The target is an SRPBCC domain-containing protein from Paracoccaceae, or possibly one domain of it.

Target sequence: MNPDEITRIVDVPVSPDRAWAFFVHRFAEWWPHAHCFCGEANLDTLFIDTQAGLWGEVTRTGERRAWGTARSAEPGRALSLGWQMDATVSPWVPETDPARASLIDISFDARGAGTRVTLRHHGFSRQGEPHAQAMRDAMIGLNRWHAWLALFRLFTTQGK

Starting nanobody, numbered sequentially along the chain: QVQLQESGGGLVQPGGSLRLSCTASESFLGIDAMGWYRQISGKERELVARILIYTGETDYSDSVKGRFTITRDNTKNTVYLQMNSLKRGDTAVYYCNALKDRFGAERDIWGQGTQVTVSS

Predicted complex (target, then binder):
Amino acid sequence: MNPDEITRIVDVPVSPDRAWAFFVHRFAEWWPHAHCFCGEANLDTLFIDTQAGLWGEVTRTGERRAWGTARSAEPGRALSLGWQMDATVSPWVPETDPARASLIDISFDARGAGTRVTLRHHGFSRQGEPHAQAMRDAMIGLNRWHAWLALFRLFTTQGK
Amino acid sequence: QVQLQESGGGLVQPGGSLRLSCTASESFLGIDAMGWYRQISGKERELVARILIYTGETDYSDSVKGRFTITRDNTKNTVYLQMNSLKRGDTAVYYCNALKDRFGAERDIWGQGTQVTVSS
Repeated sequence: MNPDEITRIVDVPVSPDRAWAFFVHRFAEWWPHAHCFCGEANLDTLFIDTQAGLWGEVTRTGERRAWGTARSAEPGRALSLGWQMDATVSPWVPETDPARASLIDISFDARGAGTRVTLRHHGFSRQGEPHAQAMRDAMIGLNRWHAWLALFRLFTTQGK
Repeated sequence: QVQLQESGGGLVQPGGSLRLSCTASESFLGIDAMGWYRQISGKERELVARILIYTGETDYSDSVKGRFTITRDNTKNTVYLQMNSLKRGDTAVYYCNALKDRFGAERDIWGQGTQVTVSS
């Protein structure tokens, strides 16, 4: 069985305030657009909306498709998101009950002139079995948060 | 639609070297991994080498470790397989592969294959 918590760490060469702002306010610029429900050809933009309390995608026809809740935000310090997806089917479909969402807690800690970004994806058991195991198995791979945070780091290094 | 263009196969003597290239028709955006599989006559297609596009991390079958090296050039949307110290057992059709994932909709994209023949 995979662990109930997945931890991923990336060090980025910008301050915590800037790292947080890039992560949240420029999400659509660093996230790989193929990774969405509607498909890259149908994707207009992506969002983390800390005021509305949601994150997800917007299709070219204007439909908003939530990936989960944006549960809390502490600019320059922390972000908490819900991951409302069902990995028991292919392609994945939304998990409609926020109480079943797994949780993503992200901290932004100063490290010299840069920031250590620590992402904890946990609480998979909230979705119940077999859904919890399906999502844990899907997210432990190097082609998920590990790769996505590497793209974030790359974005922060390109003179932005 | 992503398409893969392979090159670099051919005939070589044992102990020789070849370099395979595989170019994606689009940028690497949305491609999680690229690499090569090979099909030795009479056998199933097997992984040879793979590189995670975003991180540069590599994975090799045991039979090629130390002899083959996979690298990427993101500016050319191309991966390379340097094959050194070739053995007769490396004779196979080598297929470029790209793995594209879209929230659980993993899809393998394959090249047409290129023949590598190691004989004296």

Every structure and every effect on binding here is computed, and none is measured.

We begin in the nanobody's CDR2. Predicted binding to the target, given Leu52Asp, drops sharply. The leucine rests against the target's Leu142, and with aspartate there is no reliable placement for the binder. Presumably this parent has nothing to make up for trading a hydrophobic contact for a charge. We keep the starting design.

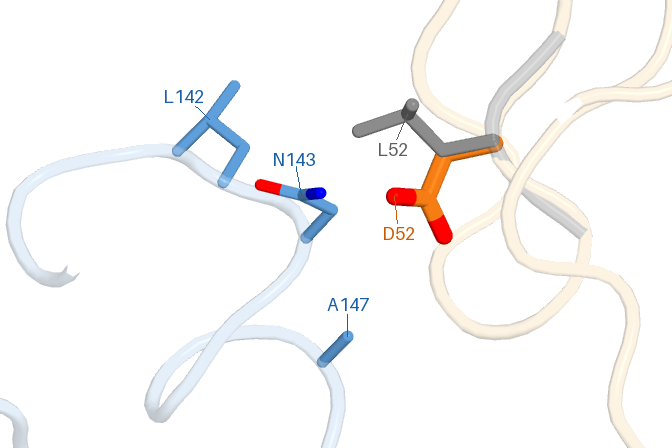
Leu52Asp, laid onto the earlier pose near Leu142, Asn143 and Ala147, with the old side chain gray, the new one orange and target residues blue. Dashes in these pictures mark polar contacts in a single prediction; only those that persist from model to model count as bonds in the text.

Round two combines Tyr54Met with Lys100Arg and Ala105Leu in CDR3, and the binder ends up binding worse in the prediction. In the parent, Tyr54 lies against the target's Pro32, Ala147 and Leu151, Ala105 meets its Pro91, and Lys100 has no lasting partner. The variant's pose is uncertain, and we cannot single out a cause. The parent stays.

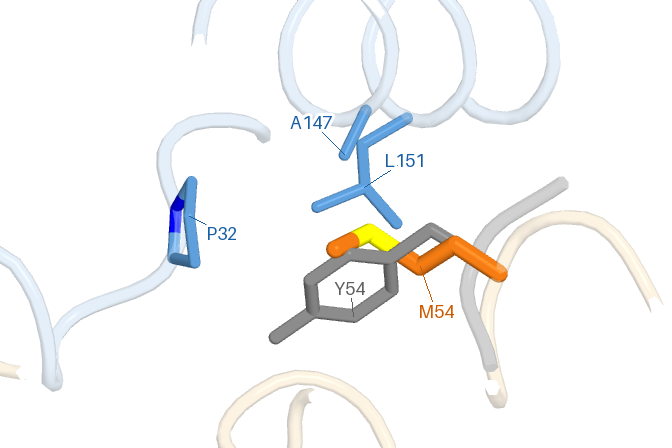
Tyr54Met, with the target's Pro32, Ala147 and Leu151.

Round three pairs Leu52Asp with Tyr54Met. It seems that this variant is predicted to bind less strongly than the parent. Both side chains through which CDR2 packs on the target's Leu142, Pro32, Ala147 and Leu151 change at once, and no dependable arrangement replaces the old one. We set it aside.

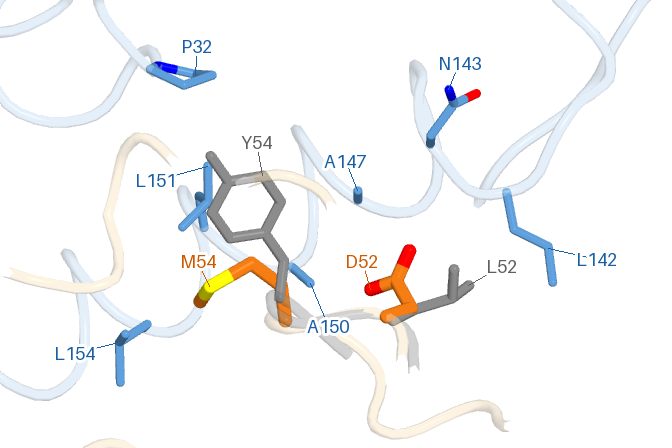
Tyr54Met and Leu52Asp, with target residues including Pro32, Leu142, Asn143 and Leu151.

Round four is Tyr54Asp alone. Predicted binding drops, and the pose becomes doubtful. The tyrosine ring covers a nonpolar patch at the target's Pro32, Ala147 and Leu151. A short, charged side chain is probably a poor match for that surface, and the tyrosine stays.

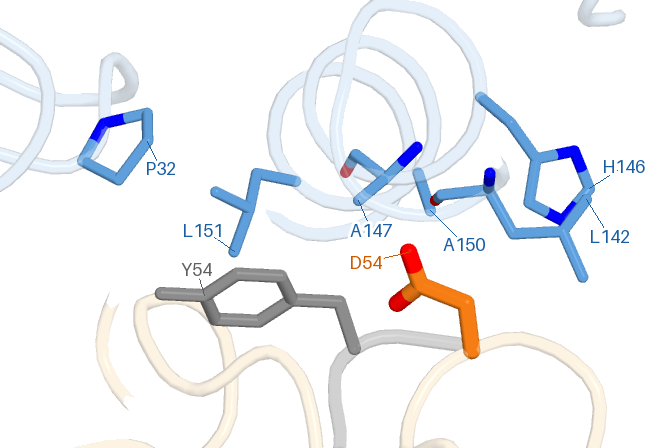
Tyr54Asp, with target residues including Pro32, Ala147 and Leu151.

As for round five, Gly30Leu in CDR1 with Phe103Ile in CDR3, the binder ends up with far worse predicted binding. Gly30 only grazes the target's Ala34. Phe103, though, sits in a pocket lined by the target's Trp31, His35, Cys36, Phe37, Trp67, Trp83, Met85 and Trp92, and its backbone hydrogen-bonds to that of Trp92. The variant cannot be placed reliably. I suspect the loss of the flat ring, though this pair does not isolate it. Neither edit is kept.

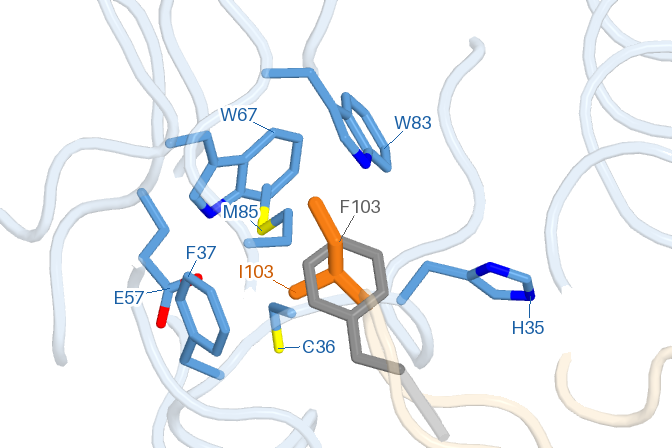
Phe103Ile, with target residues including His35, Phe37, Trp67 and Trp83.

Round six brings Asp101Asn and Phe103Val. It seems that the variant binds much less strongly than the parent, as modelled. Asp101 leans on the target's His35 and forms a salt bridge with its Arg144, which neutral asparagine cannot do. Valine is much smaller than the ring it replaces. Either could explain why no convincing pose emerges, and we discard both.

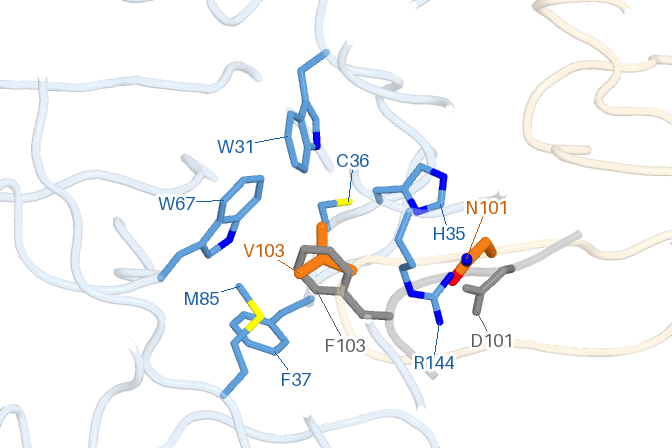
Phe103Val and Asp101Asn, with target residues including Trp31, His35, Phe37 and Arg144.

In round seven, given Gly30Ser, Ile31Phe and Arg102Ser, predicted binding rises. Neither new CDR1 residue holds a steady contact. At position 102, the arginine lies against the target's Gly39, whereas the serine hydrogen-bonds to the backbone of its Ala34 and Cys36. The binder's Ala105 meanwhile loses its packing on Pro91. A small hydroxyl fastening the loop beside the pocket is an appealing explanation, but the edits share the credit. All three enter the new parent.

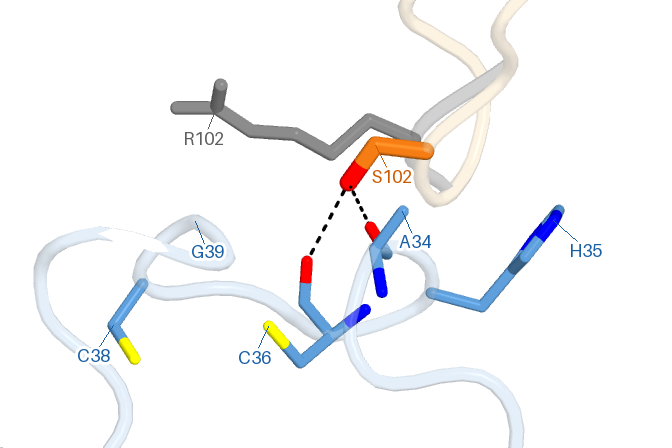
Arg102Ser, with target residues including Ala34, Cys36 and Gly39.

Round eight is Glu57Leu, Ser102Gln and Gly104Val, and the binder is expected to end up binding far worse. In the parent, Glu57 in CDR2 hydrogen-bonds to the target's His146, Ser102 to its backbone, and the backbone of Gly104 to its Ser90. Leucine has no polar group, glutamine is longer than serine, and valine restricts the backbone more than glycine. With the pose unresolved, we cannot tell which matters, and we keep none.

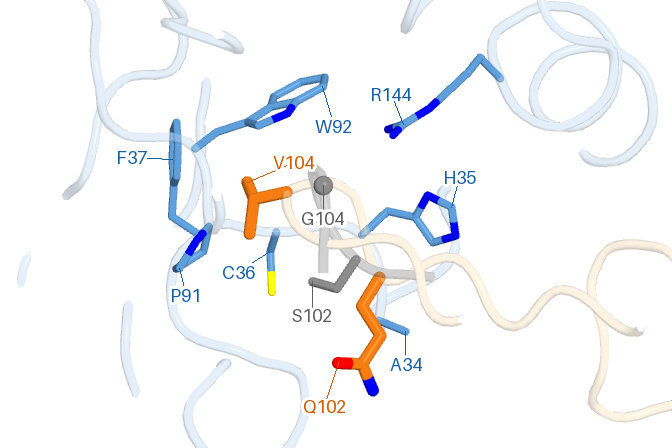
Gly104Val and Ser102Gln, with target residues including Ala34, Cys36, Pro91 and Trp92.

Round nine is Lys100Arg by itself. It seems that this variant binds more strongly than the parent in the prediction. The lysine has no steady partner, and the arginine just brushes the target's Ala34. Next door, the binder's Asp101 gains a backbone hydrogen bond with the target's Arg144, so the benefit may be indirect, through the way CDR3 settles. Notice that this edit also belongs to the losing set in round two. We carry it forward.

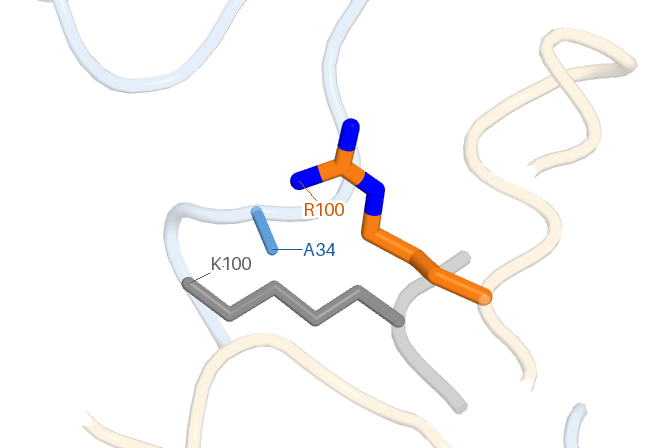
Lys100Arg, with the target's Ala34.

In round ten, given Glu57Met, Ser102Thr and Phe103Tyr, computed binding drops steeply. Methionine gives up the carboxylate that bonds to the target's His146, threonine adds a methyl where serine meets the backbone of Ala34, and tyrosine brings a hydroxyl to a largely nonpolar pocket. These are only suspects, since the variant has no trustworthy pose. The parent is unchanged.

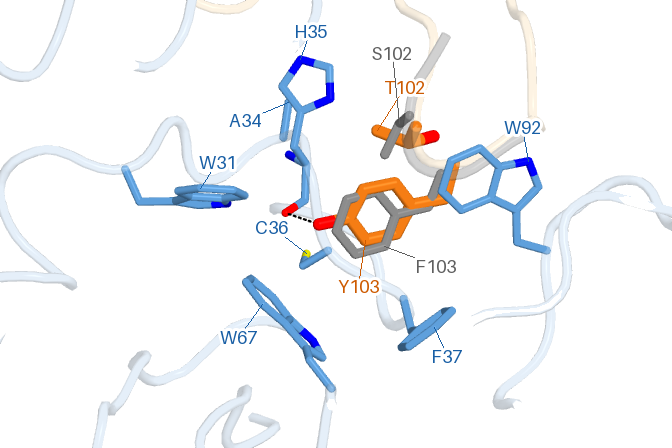
Phe103Tyr and Ser102Thr, with target residues including Ala34, His35, Phe37 and Trp67.

As for round eleven, with Glu57Leu, Phe103Asp and Gly104Arg, the binder ends up far worse in predicted binding. The parent's contacts with the target's His146, the pocket and Ser90 are all at stake, and the pose is again unreliable. Burying a carboxylate among aromatic rings is likely to be costly, whatever the other edits do. We drop all three.

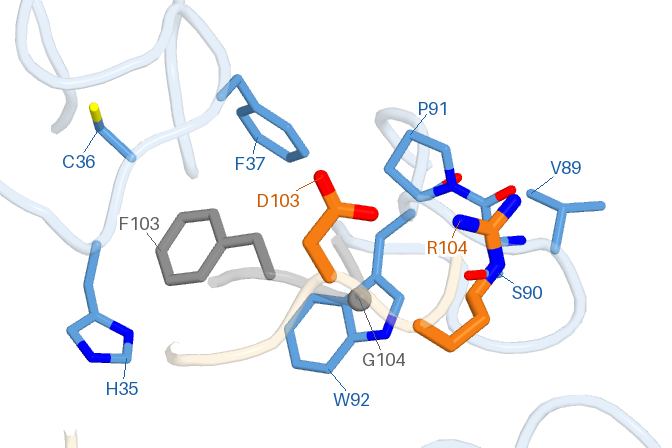
Phe103Asp and Gly104Arg, laid onto the earlier pose near the target's Phe37, Ser90 and Trp92, among others.

Round twelve returns to Leu52Asp with Tyr54Met. It seems that the variant is now predicted to bind more strongly than the parent. The binder shifts on the target. Asp52 exchanges the leucine's packing on Leu142 for a hydrogen bond to the target's Asn143. Where the tyrosine covers Pro32, His35, Ala147 and Leu151, Met54 lies along Leu142, Asn143, His146 and Ala147.

Elsewhere, the binder's Leu29 takes over the target's Leu151, its Arg100 packs on His35, and its Asp32 trades a hydrogen bond to His35 for a salt bridge with Arg144. Its Thr55 leaves Ala147, and its Glu57 loses the hydrogen bond to His146. This same pair loses in round three, so the CDR1 and CDR3 edits adopted since then probably make the new arrangement accessible. Both edits join the parent.

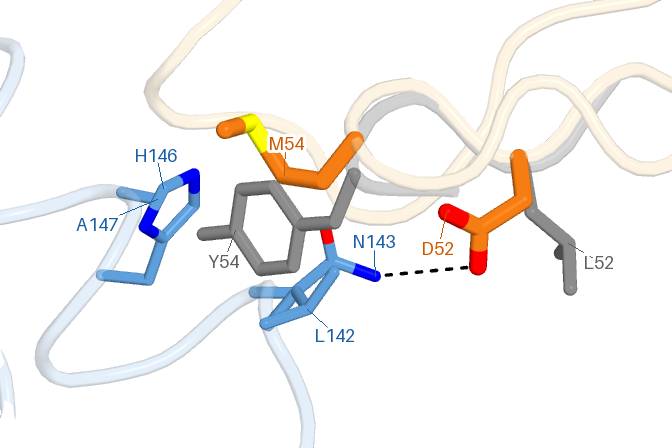
Tyr54Met and Leu52Asp, with the old binder laid onto the new pose, beside the target's Leu142, Asn143, His146 and Ala147.

In round thirteen, given Phe103His alone, predicted binding falls a long way, and the pose becomes uncertain. Here we can attribute the result to one position. Histidine is flat and aromatic, but smaller and more polar, so the target's tryptophan-lined pocket apparently wants a hydrophobic ring. Phe103 stays.

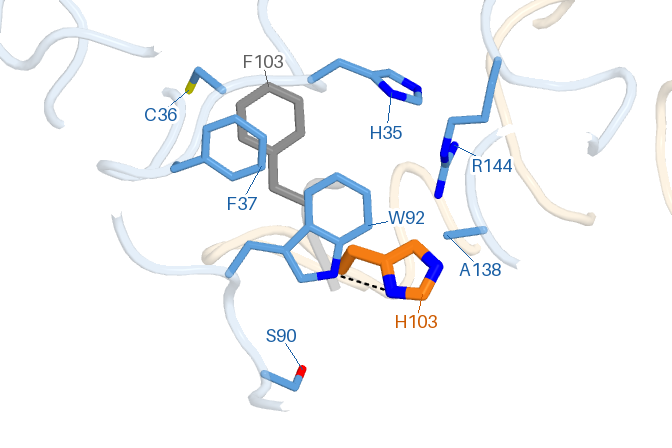
Phe103His, with target residues including His35, Cys36, Phe37 and Trp92.

Round fourteen joins Ser27Arg in CDR1 to Phe103Pro, and the binder ends up binding far worse in the model. Ser27 skims the target's Leu151 and Leu154, while the arginine finds no steady partner. Proline still meets the target's His35, Cys36, Phe37 and Trp92, but misses Trp31, Trp67, Trp83 and Met85, and the backbone bond to Trp92 is gone.

The pose shifts too. The binder's Asp32 gains a hydrogen bond to Asn143 and its Asp101 engages Trp92, but Leu29, Asp52 and Met54 lose their respective holds on Leu151, Asn143 and His146. The new contacts apparently cannot pay for these losses and a partly empty pocket. We keep the parent.

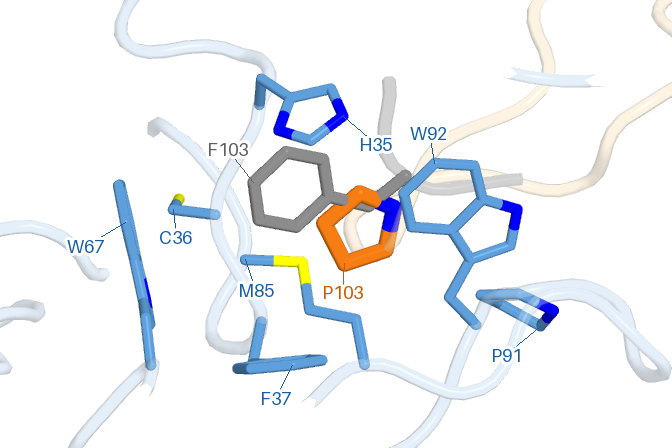
Phe103Pro, with target residues including His35, Phe37, Trp67 and Trp92.

Round fifteen is Gly56Glu in CDR2 with Ala105Leu. It seems that the variant binds more strongly than the parent, as computed. Position 56 has no steady contact before or after, and leucine, like alanine, only brushes the target's Pro91. The binder's Gly104 regains its backbone hydrogen bond to Ser90, while its Asp101 loses the salt bridge with Arg144. These contacts do not really explain the gain. Both edits go forward.

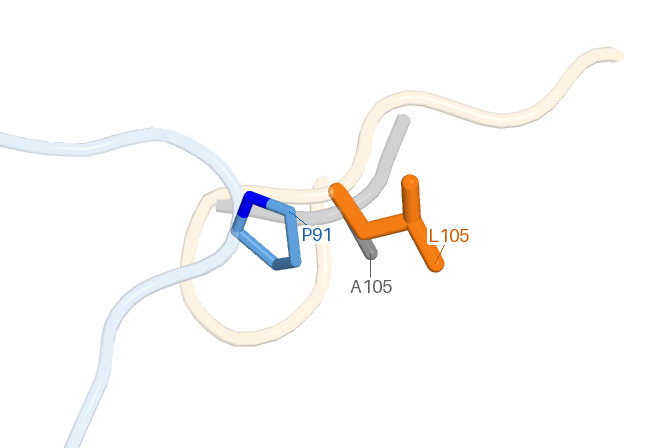
Ala105Leu, with the target's Pro91.

In round sixteen, given Asp32Thr and Phe103Tyr, predicted binding drops. Asp32 packs on the target's Asn143 and pairs with its Arg144, whereas the uncharged threonine merely grazes Asn143. Tyr103 keeps the backbone bond to Trp92 and much of the packing, and adds a hydrogen bond to the backbone of His35, but it no longer meets Trp31, Trp67 or Trp83.

The binder's Asp101 picks up the Arg144 salt bridge and a backbone bond with His35, and its Ser102 packs on Ala34. However, Asp52 and Met54 let go of Asn143, and Arg100 of His35. The hydroxyl may keep the ring from seating fully, though the missing charge at position 32 could matter as much. Neither edit is kept.

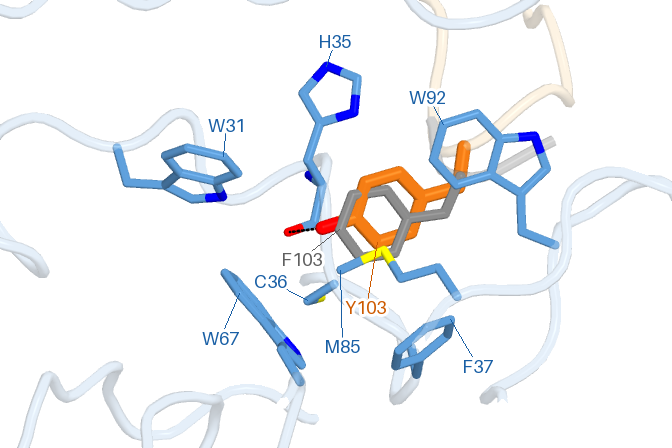
Phe103Tyr, with target residues including Trp31, His35, Trp67 and Trp92.

The best design, then, comes from round fifteen. It carries Gly30Ser, Ile31Phe, Leu52Asp, Tyr54Met, Gly56Glu, Lys100Arg, Arg102Ser and Ala105Leu, and is predicted to bind far better than the start, with a confidently modelled interface.

Its sequence is: QVQLQESGGGLVQPGGSLRLSCTASESFLSFDAMGWYRQISGKERELVARIDIMTEETDYSDSVKGRFTITRDNTKNTVYLQMNSLKRGDTAVYYCNALRDSFGLERDIWGQGTQVTVSS

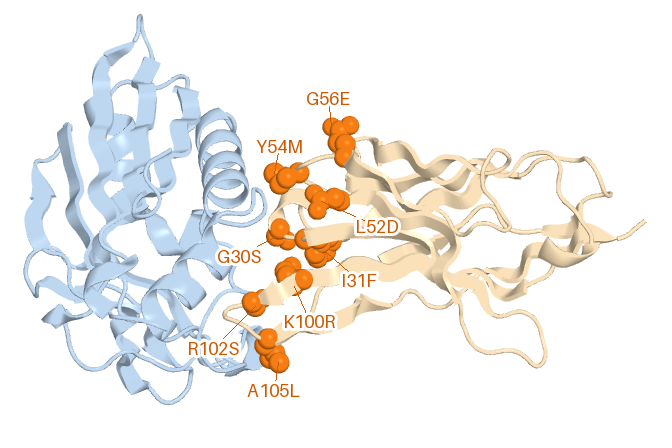
The whole final complex, with the target pale blue, the binder pale orange and side chains that differ from the start as orange spheres.

So what does this target want from a binder? Above all, the predictions favor phenylalanine at position 103, filling the aromatic pocket and pairing its backbone with the target's Trp92. Around it they favor a small hydroxyl at 102 for the target's Ala34 and His35, arginine at 100 against those same residues, and glycine at 104 bonding to Ser90. The preferences at 102 and 104 rest only on combined edits.

On the neighboring surface, they favor aspartate at 32 for the target's Arg144, with Asp101 adding a backbone bond, and a hydrophobic Leu29 on the helix at Ala150 and Leu151. Asp52 for the target's Asn143 and a flexible, nonpolar Met54 along Leu142, His146 and Ala147 are favored as a pair, but only with the earlier CDR1 and CDR3 edits in place.

They argue against smaller, branched, polar or charged replacements at 103, against aspartate at 54, and against Asp52 in the original background. The binder's Glu26 remains close to the target's Glu40, a meeting of like charges that may be worth removing, though no round tests it.